# Designing a nanobody against a thiol:disulfide interchange protein

The target is the thiol:disulfide interchange protein of Ichthyobacterium seriolicida, or possibly one domain of it.

Target sequence: MKLYFKIKLVMVLLLSADCAFSESIEGKWGTPDHETGLGYLMYDNDKTSEVPVYGNNGLDKGNKSPKFFDYENYNGEKTSLDDFKGKIVYIDIWATWCRPCVNEIPYLMELEEKYRGKGIEFVSISVDEGEKGNKNWKKMVGDKEMSGVQLIADNARKSNFVSEYKVKSIPHFILIDSEGNIIDANAPRPSSKSIFTLLDGLIKK

Starting nanobody, numbered sequentially rather than by an antibody scheme: QVQLVESGGALVQPGGSLRLSCAASGFTVSDNTMRWYRQAPGKEREWVAGMNADGVDTSYEDSVKGRFTISRDDARNTVYLQMNSLKPEDTAVYYCNVFLGRNYWGQGTQVTVSS

This is the structural model for those sequences.
């Protein structure tokens, strides 16, 4: 596990008597895979997840992607991963309480606009929790006029899709090919320049 | 040609049961997520139930959970909705659905729950 000591406003609150931030999120500070490396761990009581056996967990390039089934869509319908067969899928796992996730939204909307109609679907899956989380999710999606496919997971961070991808911090990004196989279980974030090269290469063939 | 044909809708008393059928042609139900929707008078169409392609994962709208069961018969390429403990609020036209690059719908079957 990498616990960086960059003090984020969220994590600093744990040191002080000011427990004003009620959403208890332990951050995974500075991930090397995402340039700045800063993100939010999804809350749990267990930090032992820092020792996963990477590369043998079924998430290597070419393996079948874990699936999600009938997650709630902002448009009032249900959406499953299999609905996107024939399309490349870029997945954003996020939450409304995650500031680094929210900071990626403008970049994600720019990507969606650039690649619209080019065989790539942009799918955001919120891990906001409970009825309050659902309301916050709908409000933010609406207020920001977020483009792309907007979904909320069926059991927040414990949703099977999230668990099977071994997601321990957000924002987290995933790239799945048109056959439903993993391209990158830890894809570059929208704000990185490497995502343009990757996506351009996929649509060029 | 993709086609979905619903049947089994009827007038029933509250507390009754019905089984709806959706005969599919032009595609294989076991390769796709299959869904039931309904539309009550004056309301928008709403999702009711879904079944994953593998036939194991199912999901239900909260108001029908425990009362409705989606199932399928792969040999007949047919999807079912068993509806038990029917209530007046279940009165609607019921539609079978599949997404194959776009949504496909059947013509619907009317279910009326009235005393």

All structures and outcomes here are computed from a structural model, so they are plausible predictions that no measurement has confirmed.

## 1. What do T33I and G50F do together?

The variant with T33I and G50F scores below the starting design, which is kept. Both mutations add hydrophobic bulk to the binder, at Thr33 in CDR1 and Gly50 in CDR2. Neither design is placed reliably on the target, so contacts cannot explain the difference.

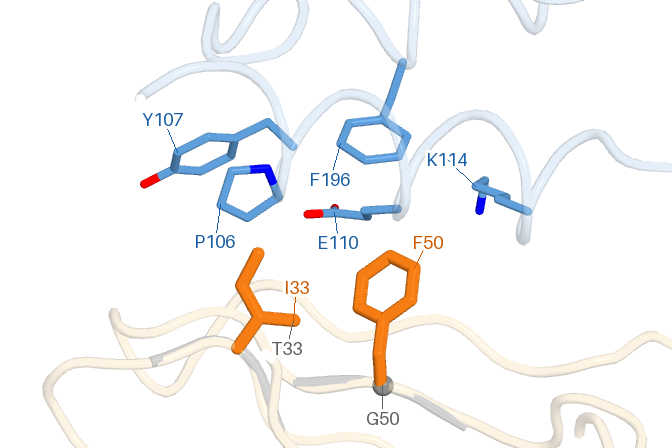
T33I and G50F, with old side chains in gray, new ones in orange, and target Pro106, Tyr107, Glu110, Lys114 and Phe196 in blue. Here and below, any dashes link polar atoms that lie close in one sampled model; the text goes by what most predictions agree on, which may be fewer bonds.

## 2. What happens with two lysines, D57K and N103K?

D57K with N103K is a predicted gain, and both mutations are carried forward. The nanobody now takes a well-defined position, with Lys57 in CDR2 lying against target Phe69 and Lys103 in CDR3 forming a salt bridge with target Glu77.

Lysine offers both a hydrocarbon stretch that can cover an aromatic ring and a positive tip that can pair with an acid. Either mutation, or both, could account for the gain.

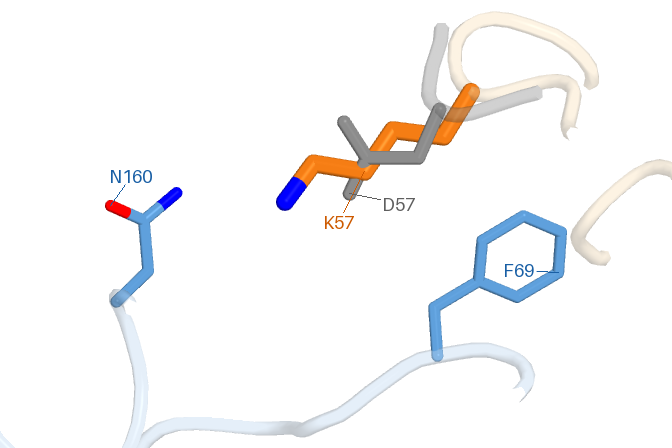
D57K, with target Phe69 and Asn160.

## 3. How do T58I and K103E fare?

T58I with K103E is a large predicted loss. Binder Thr58 in CDR2 only grazes target Phe69, whereas Lys103 pairs with target Glu77, and the variant has no dependable placement. Setting one acid opposite another is a likely cause, although T58I may contribute.

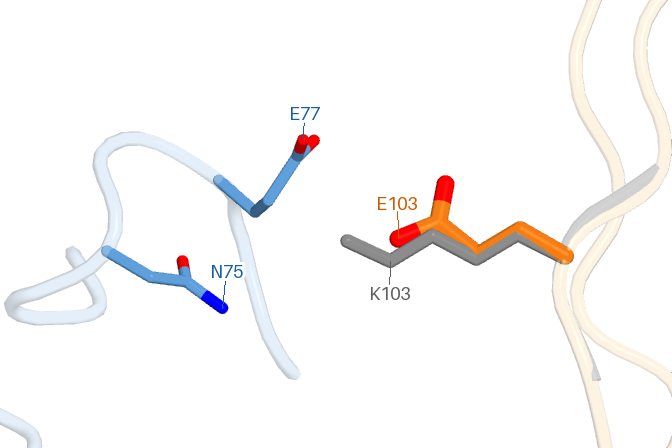
K103E, with target Asn75 and Glu77.

## 4. What does the added hydroxyl of F99Y do?

F99Y is computed to be strongly unfavorable. Binder Phe99 in CDR3 rests against Asp83 in a target helix, but with tyrosine the model no longer settles on a binding position. The site may have little room for a longer side chain.

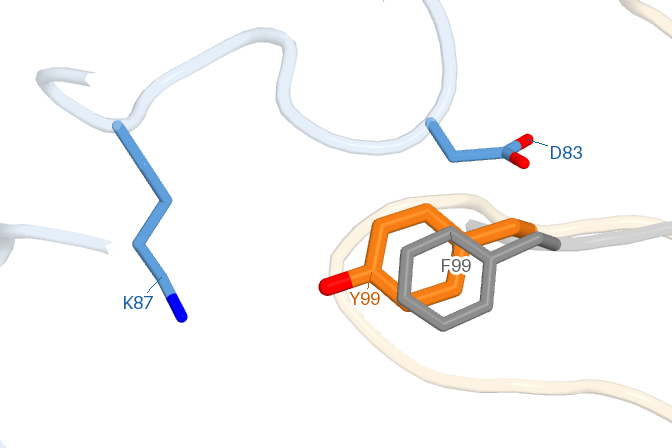
F99Y, with target Asp83 and Lys87.

## 5. How does N52S change the prediction?

N52S scores far below the best design so far. Binder Asn52 in CDR2 sits against target Phe69, and with serine the arrangement of the complex becomes uncertain. Serine may be too short to maintain that packing.

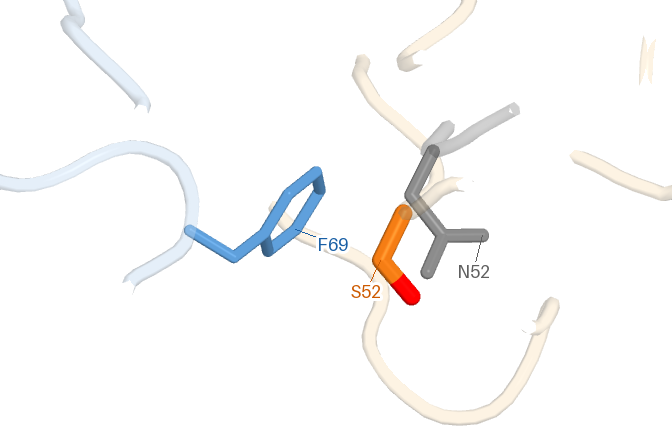
N52S, with target Phe69.

## 6. What follows from R35K with G50Q?

R35K with G50Q is predicted to destabilize the complex greatly. Binder Arg35 in CDR1 forms salt bridges with target Asp70 and Asp83 and a hydrogen bond to Ser80, while binder Gly50 just brushes target Phe69 and Asp70. The variant cannot be placed reliably.

Lysine keeps the charge but lacks arginine's broad guanidinium group, which can engage several partners at once. Glutamine might also crowd the interface, and the two effects cannot be separated here.

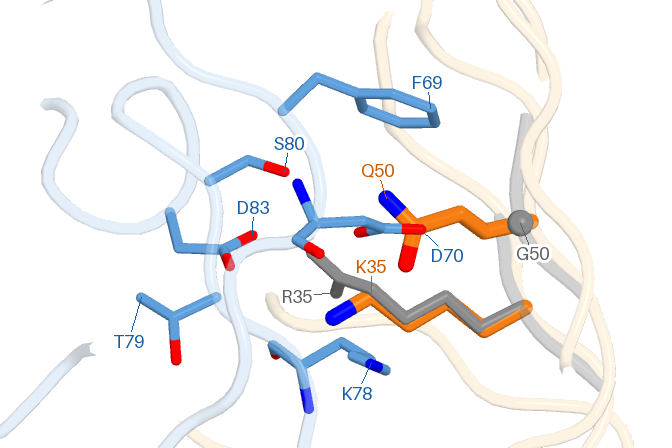
R35K and G50Q, with target Phe69, Asp70, Lys78, Thr79, Ser80 and Asp83.

## 7. What is the effect of F99I?

F99I brings a large predicted gain, making this variant the best design so far. Binder Ile99 lies against target Asp83, as phenylalanine does, and framework Tyr37 gains a hydrogen bond to the backbone of target Lys78. The smaller, branched side chain may let the nanobody seat more closely against that target strand.

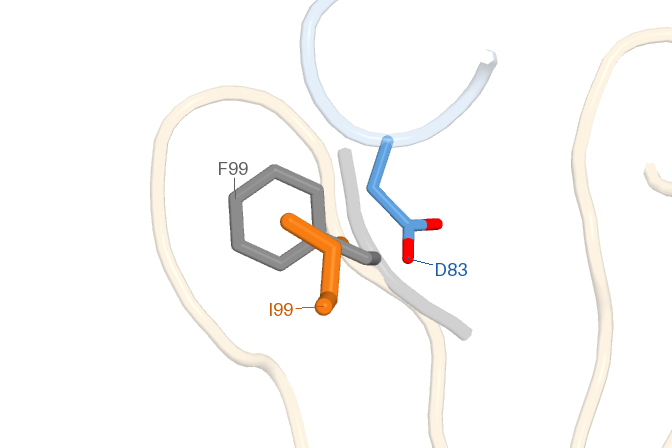
F99I, with target Asp83.

## 8. What does G50S do?

G50S scores about level with the best design so far, so Gly50 stays. Where glycine makes only glancing contact, binder Ser50 packs against target Phe69 and hydrogen bonds to Asp70. However, binder Ser59 loses its own packing against Phe69, and the changes may cancel.

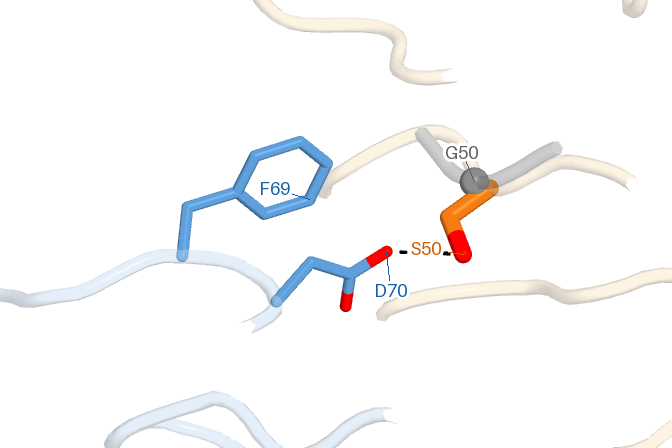
G50S, with target Phe69 and Asp70.

## 9. How does the complex respond to R35P?

R35P is computed to be highly unfavorable. Binder Arg35 pairs with target Asp70 and Asp83, hydrogen bonds to Ser80 and leans on Lys78, while the proline variant has no clear binding position. Proline cannot supply those polar interactions, and its ring may also distort the binder's backbone.

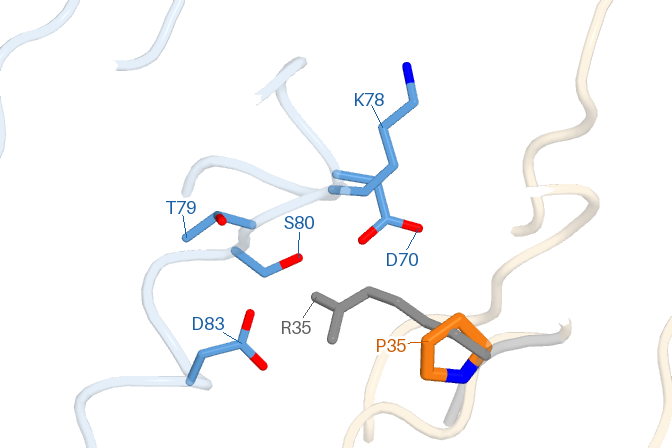
R35P, with target Asp70, Lys78, Thr79, Ser80 and Asp83.

## 10. What does the added methyl of G101A do?

G101A causes a large predicted loss. Binder Gly101 in CDR3 scarcely reaches target Lys87, yet alanine leaves the nanobody's placement unresolved. Such a slight contact does not explain the result.

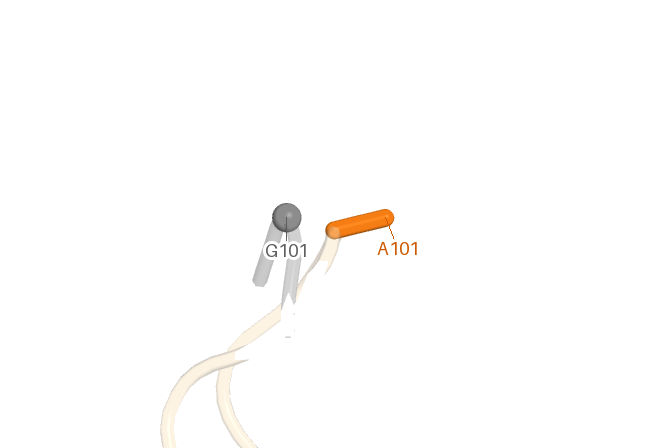
G101A, with no target residue near enough to be drawn.

## 11. How does D31Y fare?

D31Y scores far below the best design so far. Binder Asp31 in CDR1 has a backbone hydrogen bond with target Lys85, and no reliable complex emerges with tyrosine. The ring's bulk or the loss of negative charge near that lysine could be responsible.

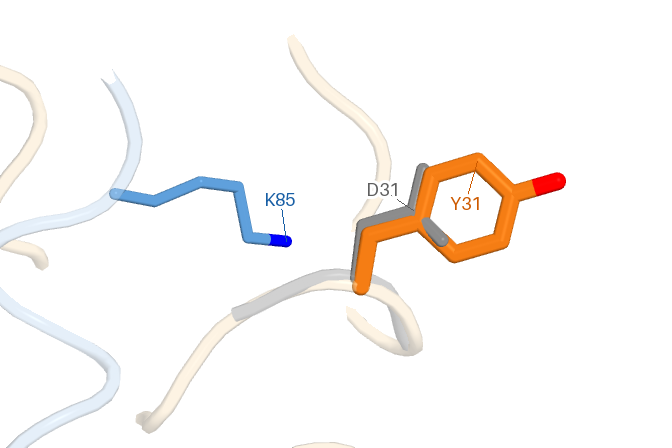
D31Y, with target Lys85.

## 12. What changes with K57I?

K57I is predicted to destabilize the complex substantially. Both lysine and isoleucine at this binder position pack against target Phe69, so the contacts alone give no explanation. Lysine's reach, flexibility or charge may matter more than added hydrophobicity.

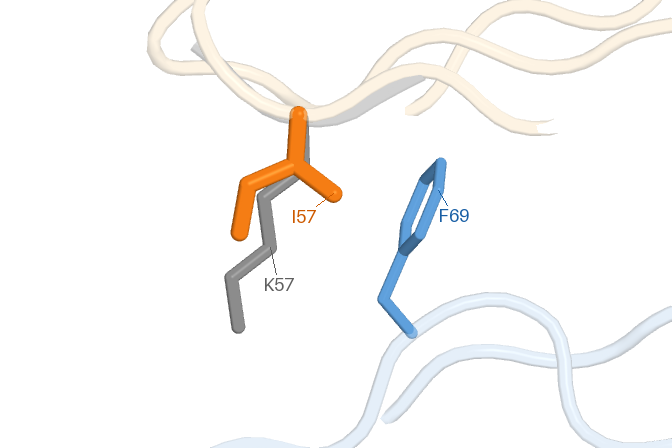
K57I, with target Phe69.

## 13. What do T33L and I99F do together?

T33L with I99F is a large predicted loss. Binder Thr33 rests on target Phe69 and binder Ile99 on target Asp83, but the variant has no settled position.

Restoring Phe99 undoes an earlier gain, yet variant 2 has a defined position with that residue. Since this variant differs from it only by T33L, leucine appears to fit poorly beside Phe69.

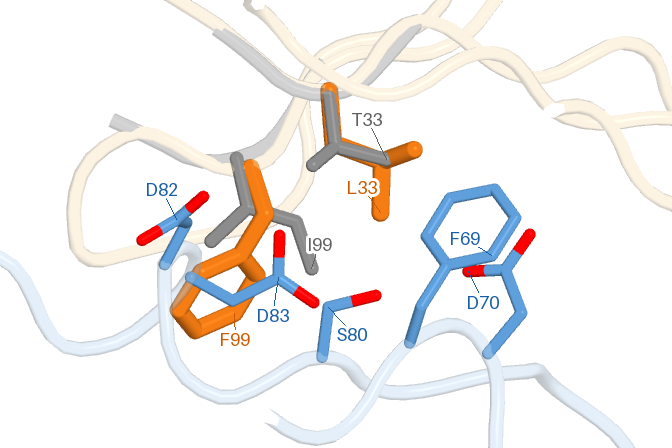
T33L and I99F, with target Phe69, Asp70, Ser80, Asp82 and Asp83.

## 14. What happens when N52D swaps an amide for an acid?

N52D is computed to be favorable and joins the best design so far. Binder Asp52 lies against target Phe69 just as asparagine does. Its similar shape probably preserves packing that serine cannot, but the unchanged contact does not explain why the acid scores higher.

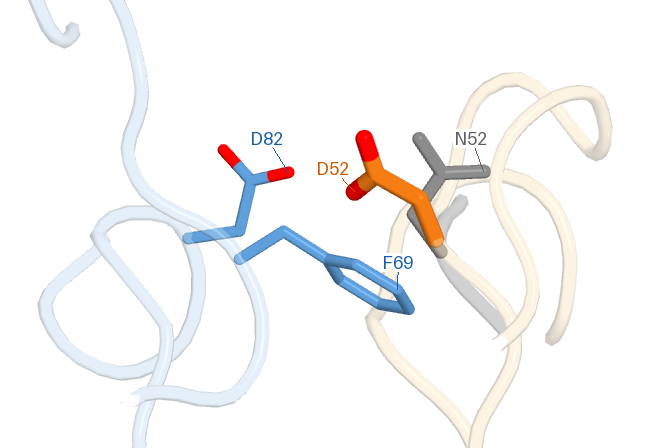
N52D, with target Phe69 and Asp82.

## 15. What is the effect of K103W?

K103W scores far below the best design so far. Binder Trp103 packs against target Glu77, and binder Tyr37 gains a hydrogen bond to the same glutamate, but the lysine's salt bridge is gone. The charge pair seems to be worth more than the contacts that replace it.

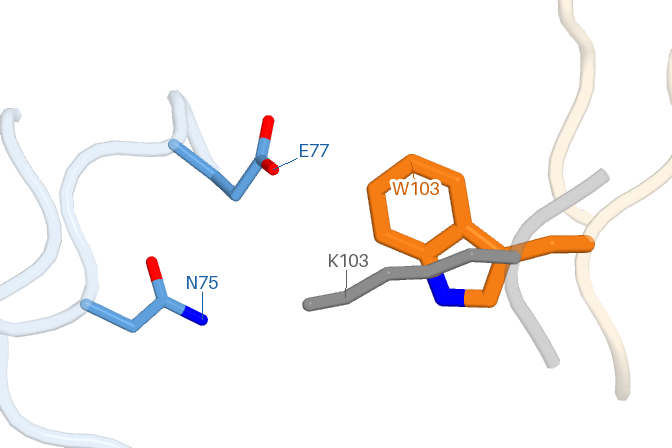
K103W, with target Asn75 and Glu77.

## 16. How does G101Q fare?

G101Q leaves the prediction essentially unchanged, and Gly101 is kept. Glycine skims target Lys87, while binder Gln101 makes similarly light contact with Lys85, Gly86 and Lys87. Because glutamine is tolerated, neither a simple lack of space nor a strict need for glycine explains the loss with alanine.

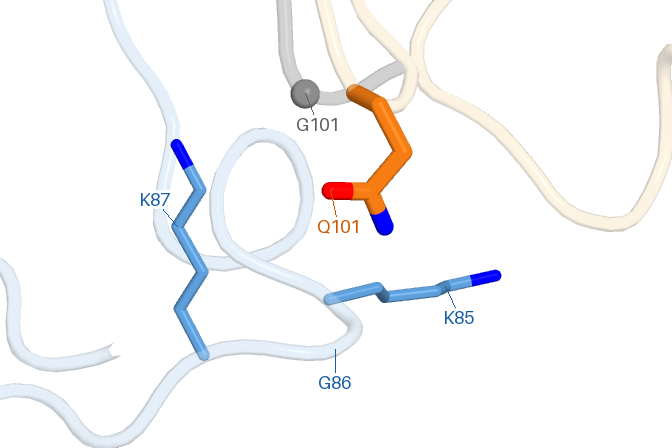
G101Q, with target Lys85, Gly86 and Lys87.

## 17. What does R35N do?

R35N is predicted to destabilize the complex severely. Binder Arg35 links target Asp70, Ser80 and Asp83, whereas the asparagine variant cannot be positioned with confidence. Asparagine can form hydrogen bonds, but it is uncharged and probably too short to span these partners.

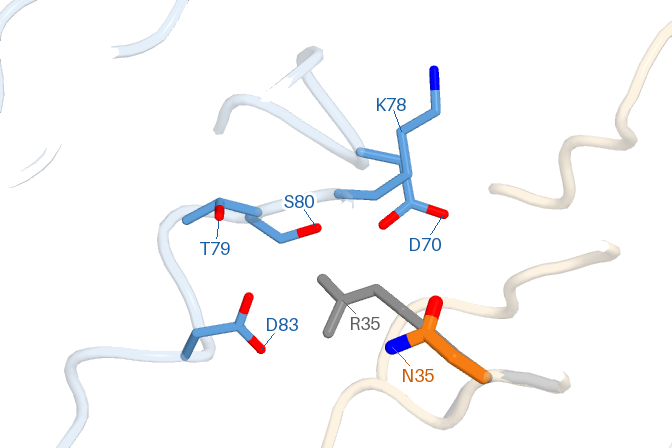
R35N, with target Asp70, Lys78, Thr79, Ser80 and Asp83.

## The final design and what the target wants

The best design overall is variant 14, which carries N52D, D57K, F99I and N103K. It scores far above the starting nanobody, and its interface is predicted with confidence.

Final sequence: QVQLVESGGALVQPGGSLRLSCAASGFTVSDNTMRWYRQAPGKEREWVAGMDADGVKTSYEDSVKGRFTISRDDARNTVYLQMNSLKPEDTAVYYCNVILGRKYWGQGTQVTVSS

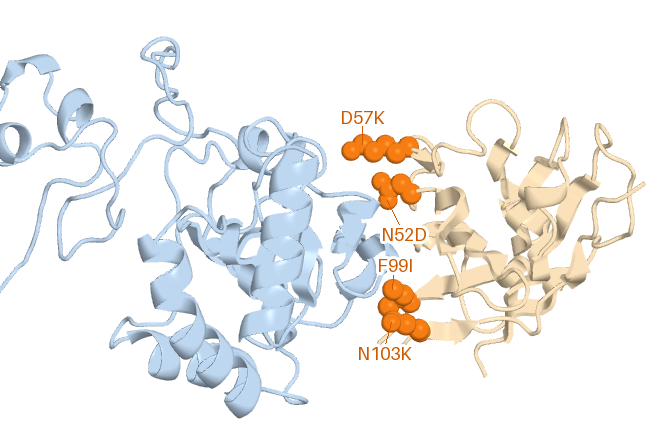
The whole final complex, with the target in pale blue, the binder in pale orange and side chains that differ from the start as orange spheres.

The predictions favor long, positive side chains facing the target's acids. Binder Arg35 joins target Asp70, Ser80 and Asp83, and binder Lys103 pairs with target Glu77. Every variant that replaces either is a large predicted loss.

Around target Phe69, they favor packing by polar or charged binder residues: Thr33, Asp52, Lys57 and Ser59, the last also hydrogen bonding to target Asp70. Against target Asp83, they prefer a compact isoleucine at binder position 99. The framework contributes too, with Tyr37 meeting target Glu77 and the Lys78 backbone, and Trp47 resting on Lys78. Binder Asp31 adds its backbone hydrogen bond with target Lys85.

The predictions argue against aromatic rings at binder positions 31, 99 and 103, leucine at 33, serine at 52, isoleucine at 57 and alanine at 101. Serine at 50 and glutamine at 101 are tolerated, but their extra contacts bring no clear predicted gain.